# Testing mutations in a minibinder against an integron cassette protein

The target is a bacterial integron cassette protein, or possibly one domain of it.

Target sequence: MKSEQLGKDTSVRVLGVNPLGLWLLADNEEHFLSFEEFPWFQSAPVKAVFNVEKQGRSGFCWPDLDVDLTLDGIKNPDKYPLKAKH

The binder is a minibinder of 70 residues.

Starting sequence: SEVEEAMRLASNFIANPDAPPADGRRALTQLRSHIAQLRRGGYVPTDPAVSALYYDLRSLEIQVERKLRQ

Structure prediction before any mutation:
């Protein structure tokens, strides 16, 4: 019997970090989050960057960084310019 | 060697706002060749060093492509 954990999302993890950004695996798709487009991660502790949780159907939370992103925001950063304007 | 040169060419293109687009296209050709070679080797999912190199190369490819579209 599958546990409640699967419904709370075991399908997201950070694959790695390099000087340009991080790789996120979500729902069997790989996404690159550049530090240029997602600057909150650039100065973050590595442990905090790797601590990601799925939040709802298409959201992601890094609780140690207070960062919340949506899958659409990750794929289309220009569509959600609030991240670029603050 | 050839992989390091590809990465250096891509990094230099990304970092230099005045770099000509031809440098970016040359970097893409070299990056894509190495990415394909790593995929054909079959160790990307199982060897941590191969996996790390593969994702480093893909990161550079994406950033070169992004800059070329600007």
């Amino acid at each position: 019997m599958k546990s409640e954990q699967l419904g709370k999302d075991t399908s997201v993890r950070v694959l790695g970090v390099n000087p340009l950004g991080l790789w996120l695996l979500a729902d069997n798709e790989e996404h690159f989050l550049s530090f240029e487009e997602f600057p909150w991660f650039q100065s973050a502790p590595v442990k905090a960057v790797f601590n990601v949780e799925k939040q709802g159907r298409s959201g992601f939370c890094w609780p140690d960084l207070d960062v919340d992103l949506t899958l659409d925001g990750i794929k289309n950063p220009d569509k959600y310019p609030l991240k670029a304007k603050h | 060697s050839e992989v390091e040169e590809a990465m250096r060419l891509a990094s230099n293109f990304i970092a230099n706002p005045d770099a000509p687009p031809a440098d970016g296209r040359r970097a893409l050709t070299q990056l894509r060749s190495h990415i394909a070679q790593l995929r054909r080797g079959g160790y990307v999912p199982t060897d941590p060093a191969v996996s790390a190199l593969y994702y480093d190369l893909r990161s550079l490819e994406i950033q070169v492509e992004r800059k070329l579209r600007q």

The target's site combines strand residues, including Leu15, Asn18, Trp23, Glu30 and Phe32, with loop residues such as Leu20, Glu36 and Glu37. It thus offers hydrophobic surface, hydrogen-bonding groups and negative charge, which the binder meets with its third helix.

Nothing here comes from an assay: structures and effects on binding are all computed predictions. Each mutant carries one new mutation in the binder and is compared with the reference, the best design so far. Only mutations that improve on the reference are carried forward.

## 1. L60Q

The L60Q mutant is predicted to bind the target more tightly than the starting design. Binder Leu60 rests against target Leu20, and glutamine keeps that contact, so the contacts alone do not explain the gain. Possibly a polar tip suits a partly exposed position beside this loop. L60Q becomes the reference.

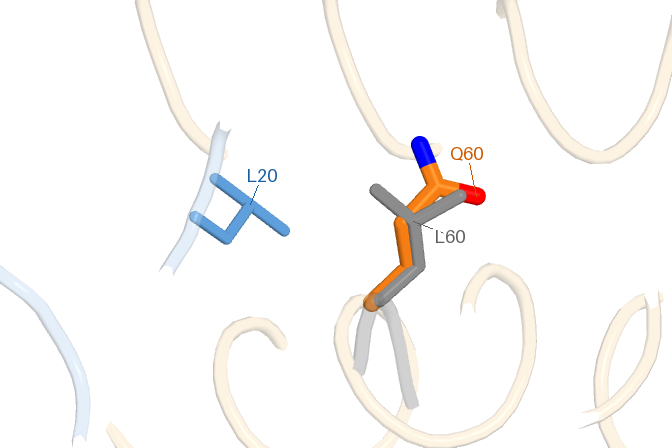
L60Q beside target Leu20, with the old side chain in gray, the new one in orange and the target in blue. Dashes in these pictures mark polar contacts in a single prediction; the text goes by what most predictions agree on, which may be fewer bonds.

## 2. R66L

R66L is flagged as probably binding far more loosely than the reference. Binder Arg66 forms salt bridges with target Glu36 and Glu37, whereas the leucine mutant cannot be placed reliably on the target. Leucine has no charge to offer this acidic loop, which likely contributes to the loss. Arg66 stays.

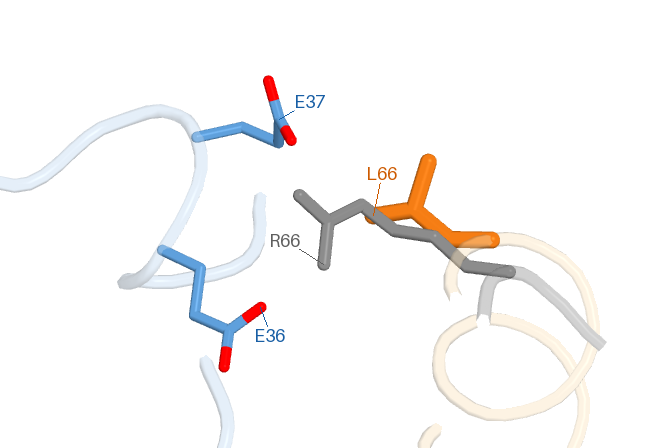
R66L with target Glu36 and Glu37.

## 3. D56E

Predicted affinity for the D56E mutant stays about the same. Binder Asp56 hydrogen-bonds to target Asn18, while glutamate, one carbon longer, only grazes target Asn18 and Pro19. This suggests that the hydrogen bond contributes little on balance. The reference keeps Asp56.

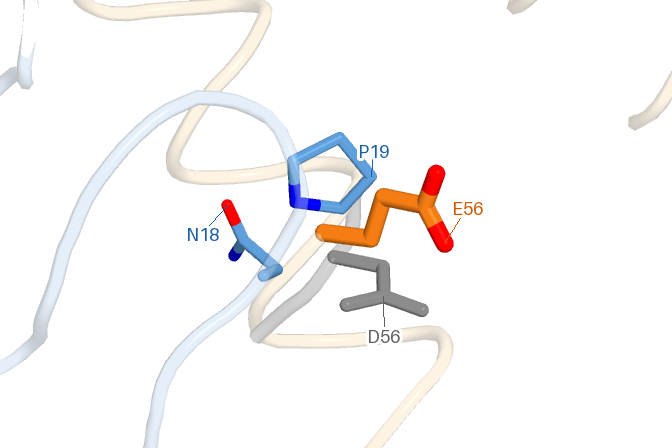
D56E with target Asn18 and Pro19.

## 4. R58G

The modelled complex with the R58G mutant is far weaker than that with the reference. Binder Arg58 lies against target Trp23, and with glycine no dependable binding arrangement emerges. Glycine removes the side chain and also tends to destabilize helices, so either effect could be responsible. The mutation is dropped.

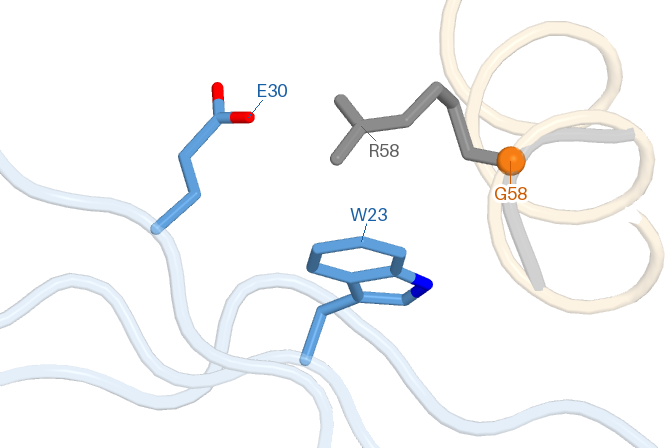
R58G laid onto the earlier design's pose, with target Trp23 and Glu30.

## 5. Q63V

The prediction flags Q63V as probably tighter than the reference. Binder Gln63 touches target Phe32, whereas valine settles against target Leu20. A compact hydrophobic group plausibly fits well beside that leucine, with no amide that needs hydrogen-bonding partners. The reference is now L60Q/Q63V.

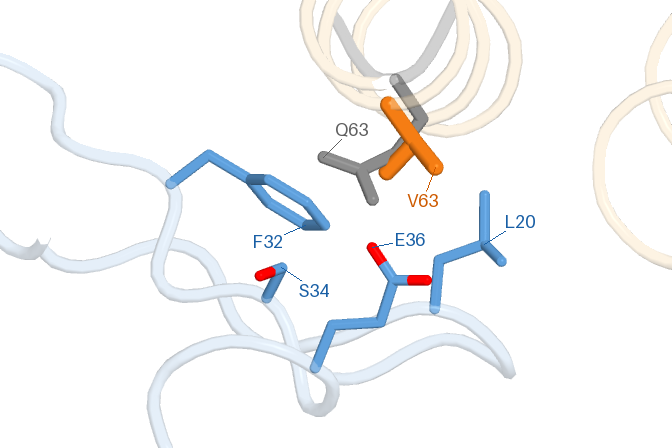
Q63V with target Leu20, Phe32, Ser34 and Glu36.

## 6. Y55W

Predicted affinity for the Y55W mutant falls sharply. Binder Tyr55 lies against target Trp23 and Glu30, with a backbone hydrogen bond to Trp23 and another hydrogen bond to Glu30. Tryptophan keeps these contacts except the bond to Glu30.

The neighbors change too. Binder Arg58 loses a salt bridge with target Glu30, while binder Ser59 loses contact with target Leu20 and trades its hydrogen bond to target Trp23 for simple packing. The larger ring seems to disturb a network of interactions, and Tyr55 stays.

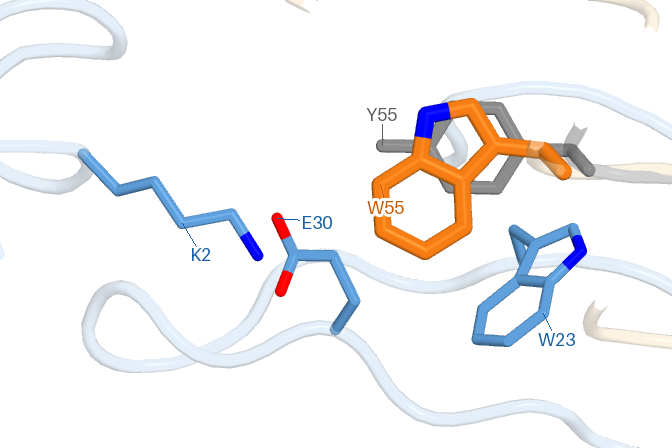
Y55W with target Lys2, Trp23 and Glu30.

## 7. I62Y

The I62Y mutant is expected to form a tighter complex than the reference. Binder Ile62 contacts target Trp23 and Phe32. Tyrosine gives up Trp23, keeps Phe32 and reaches target Glu37, which it both touches and hydrogen-bonds to. A ring tipped with a hydroxyl appears well suited to this boundary between aromatic and acidic surface. The reference becomes L60Q/I62Y/Q63V.

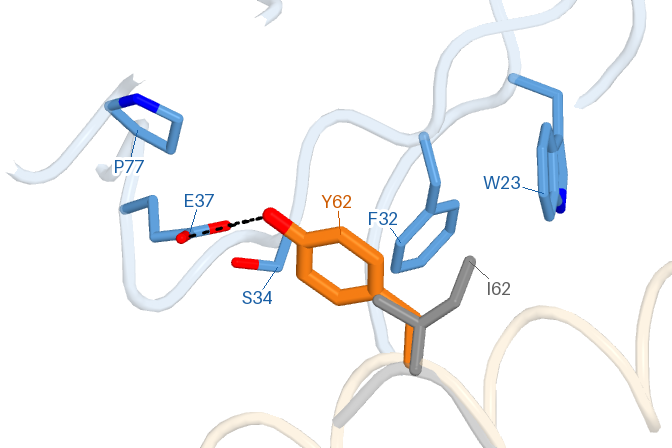
I62Y with target Trp23, Phe32, Ser34, Glu37 and Pro77.

## 8. S59I

S59I is flagged as likely to bind far more weakly than the reference. Binder Ser59 hydrogen-bonds to target Asn18 and Trp23 and nestles against target Leu20 and Phe32. With isoleucine, the prediction finds no convincing fit. A bulky, branched side chain may simply lack room among these close neighbors. Ser59 is retained.

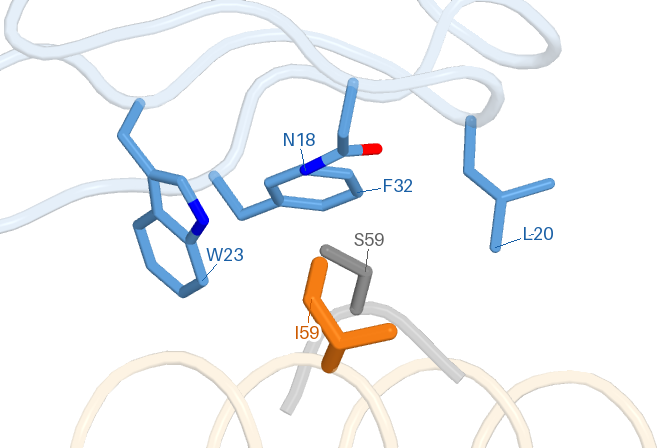
S59I with target Asn18, Leu20, Trp23 and Phe32.

## 9. S59A

Computed affinity for the S59A mutant is essentially unchanged. Alanine keeps only the contact with target Phe32, giving up serine's hydrogen bonds. Binder Arg66 also loses its salt bridge to target Glu36 and its packing against target Glu37. Read alongside S59I, this suggests that small size matters more at position 59 than the hydroxyl does. With no gain, the reference keeps serine.

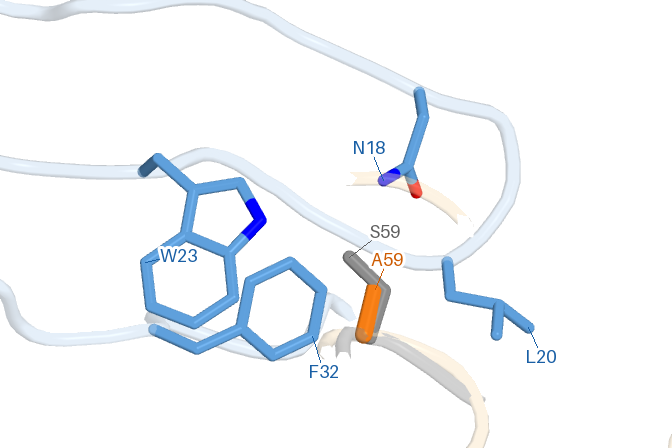
S59A with target Asn18, Leu20, Trp23 and Phe32.

## 10. A52T

The A52T mutant is predicted to bind about as tightly as the reference. Binder position 52 lies on the third helix, but neither alanine nor threonine makes a consistent contact with the target. The added hydroxyl and methyl groups presumably have nothing to engage, and Ala52 stays.

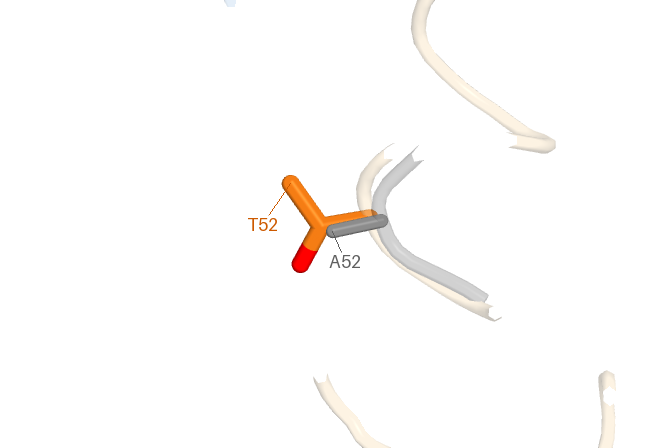
A52T, with no target residue near enough to be drawn.

## 11. R66I

The prediction marks R66I as probably looser than the reference. Isoleucine still touches target Glu37, as binder Arg66 does, but the salt bridges to target Glu36 and Glu37 are gone. Hydrophobic contact apparently cannot replace charge pairing at this loop. The mutation is set aside.

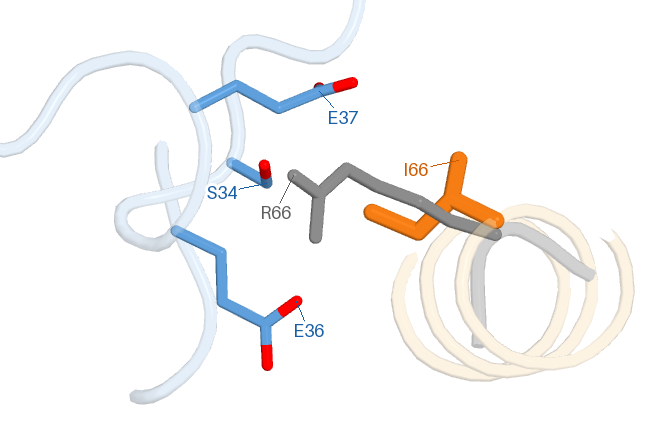
R66I with target Ser34, Glu36 and Glu37.

## 12. V63H

Predicted affinity for the V63H mutant drops steeply. Binder Val63 sits against target Leu20, while histidine leaves the binder's placement uncertain. Its ring is larger and more polar than valine, and either property could be unwelcome here. Val63 remains.

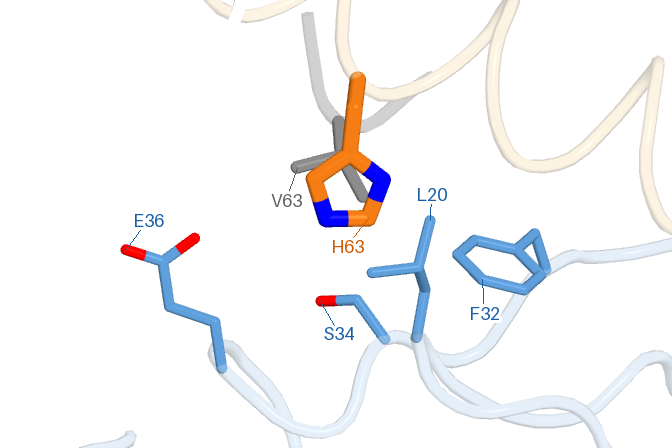
V63H with target Leu20, Phe32, Ser34 and Glu36.

## 13. Y55V

The complex with the Y55V mutant is computed to be far weaker than that with the reference. Binder Tyr55 spans target Leu15, Trp23 and Glu30, and the valine mutant yields no trustworthy bound structure. Valine is probably too short to cover that surface and, like tryptophan, has no hydroxyl for Glu30. The reference keeps Tyr55.

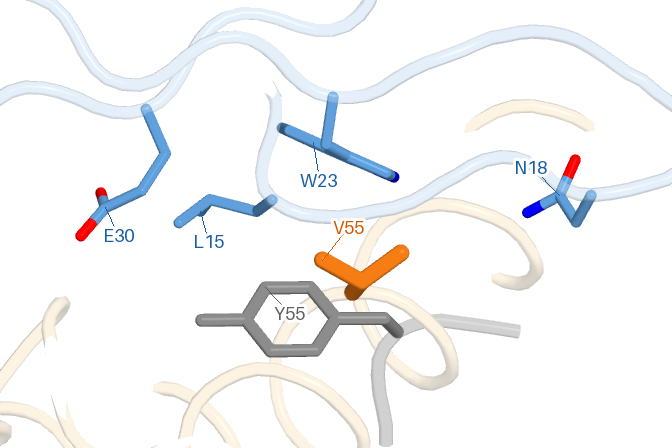
Y55V with target Leu15, Asn18, Trp23 and Glu30.

## 14. R66F

R66F is flagged as a probable loss of affinity relative to the reference. Phenylalanine lies against target Glu36 and Glu37 but cannot form arginine's salt bridges, and binder Asp56 loses its hydrogen bond to target Asn18. As with leucine and isoleucine, the missing positive charge is the likeliest cause. Arg66 is kept.

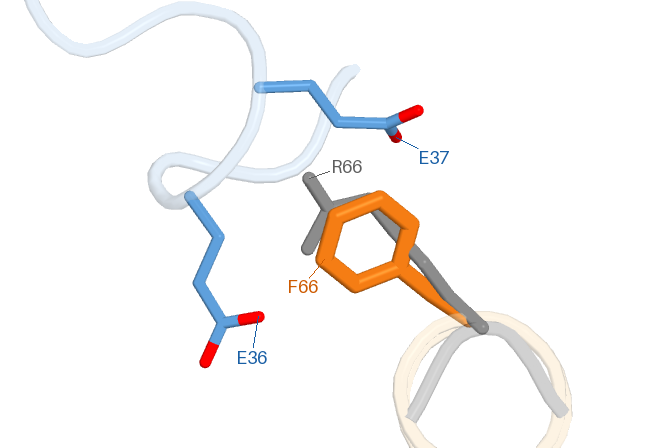
R66F with target Glu36 and Glu37.

## 15. V63L

Predicted affinity for the V63L mutant goes down. Both valine and leucine touch target Leu20, so the contacts give no clear reason. Since glutamine and histidine also fare worse than valine, this binder position may prefer a short side chain, with hydrophobicity alone being insufficient. Val63 stays.

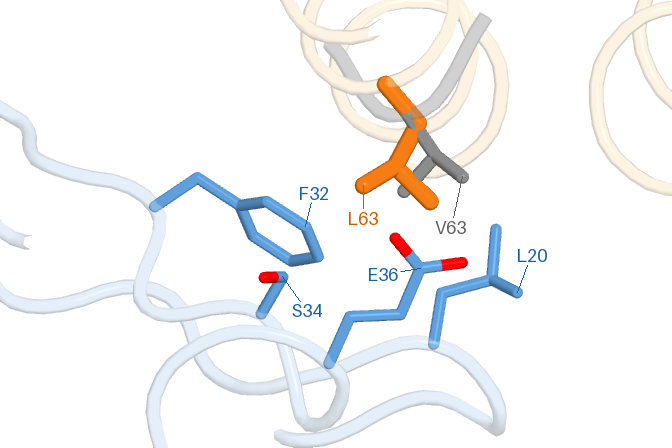
V63L with target Leu20, Phe32, Ser34 and Glu36.

## 16. S59L

The S59L mutant is expected to bind far less tightly than the reference. Binder Ser59 fits among target Asn18, Leu20, Trp23 and Phe32, but with leucine no reliable complex is found. Alanine is tolerated while leucine and isoleucine are not, which points to crowding. The reference is unchanged.

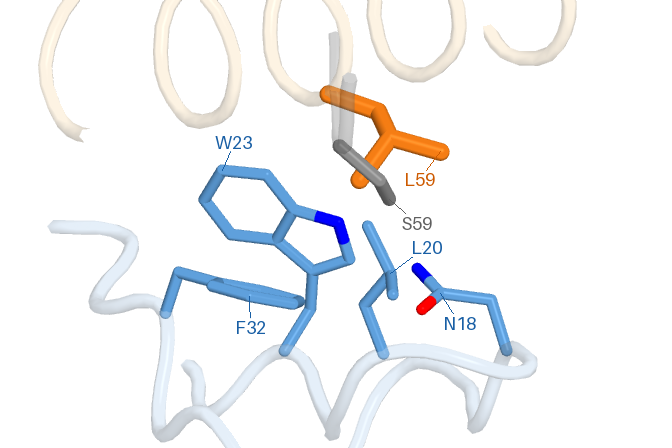
S59L with target Asn18, Leu20, Trp23 and Phe32.

## 17. R58E

The prediction flags R58E as probably far looser than the reference. Glutamate still touches target Trp23, but binder Arg58's salt bridge to target Glu30 disappears. Other links from binder to target go with it: Tyr55's backbone hydrogen bond to Trp23, Asp56's hydrogen bond to Asn18 and Arg66's salt bridge to Glu36. Repulsion from Glu30 may shift the whole helix. Arg58 is retained.

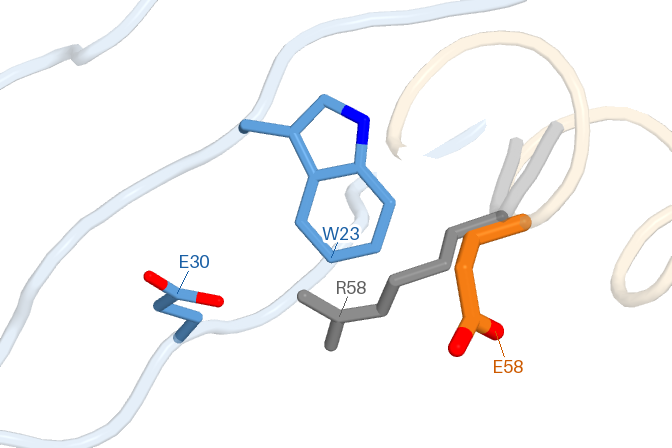
R58E with target Trp23 and Glu30.

## The resulting design

The best design is L60Q/I62Y/Q63V. It is predicted to bind far better than the starting design, and its interface is modelled with confidence.

Final sequence: SEVEEAMRLASNFIANPDAPPADGRRALTQLRSHIAQLRRGGYVPTDPAVSALYYDLRSQEYVVERKLRQ

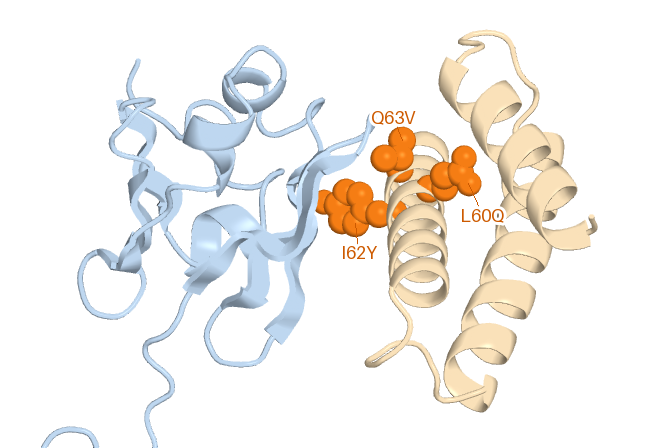
The whole final complex, with the target in pale blue, the binder in pale orange and the L60Q/I62Y/Q63V side chains as orange spheres.

## What this target wants from a binder

The predictions favor a helix that covers the target's hydrophobic residues and meets the glutamates on either side with positive charges and hydroxyl groups. At one end, binder Tyr55 and Arg58 both engage target Trp23 and Glu30. At the other, binder Tyr62 links target Phe32 to Glu37, and binder Arg66 pairs with target Glu36 and Glu37.

Between them, fit appears to matter most. Binder position 59 favors a small residue, serine or alanine. Beside target Leu20, the predictions prefer a compact valine at binder position 63 and glutamine over leucine at 60. Binder positions 52 and 56 tolerate the modest changes tried.

The changes to avoid in the binder are added bulk at 59 or 63, tryptophan or valine in place of Tyr55, glycine or a negative charge at 58, and hydrophobic replacements for Arg66.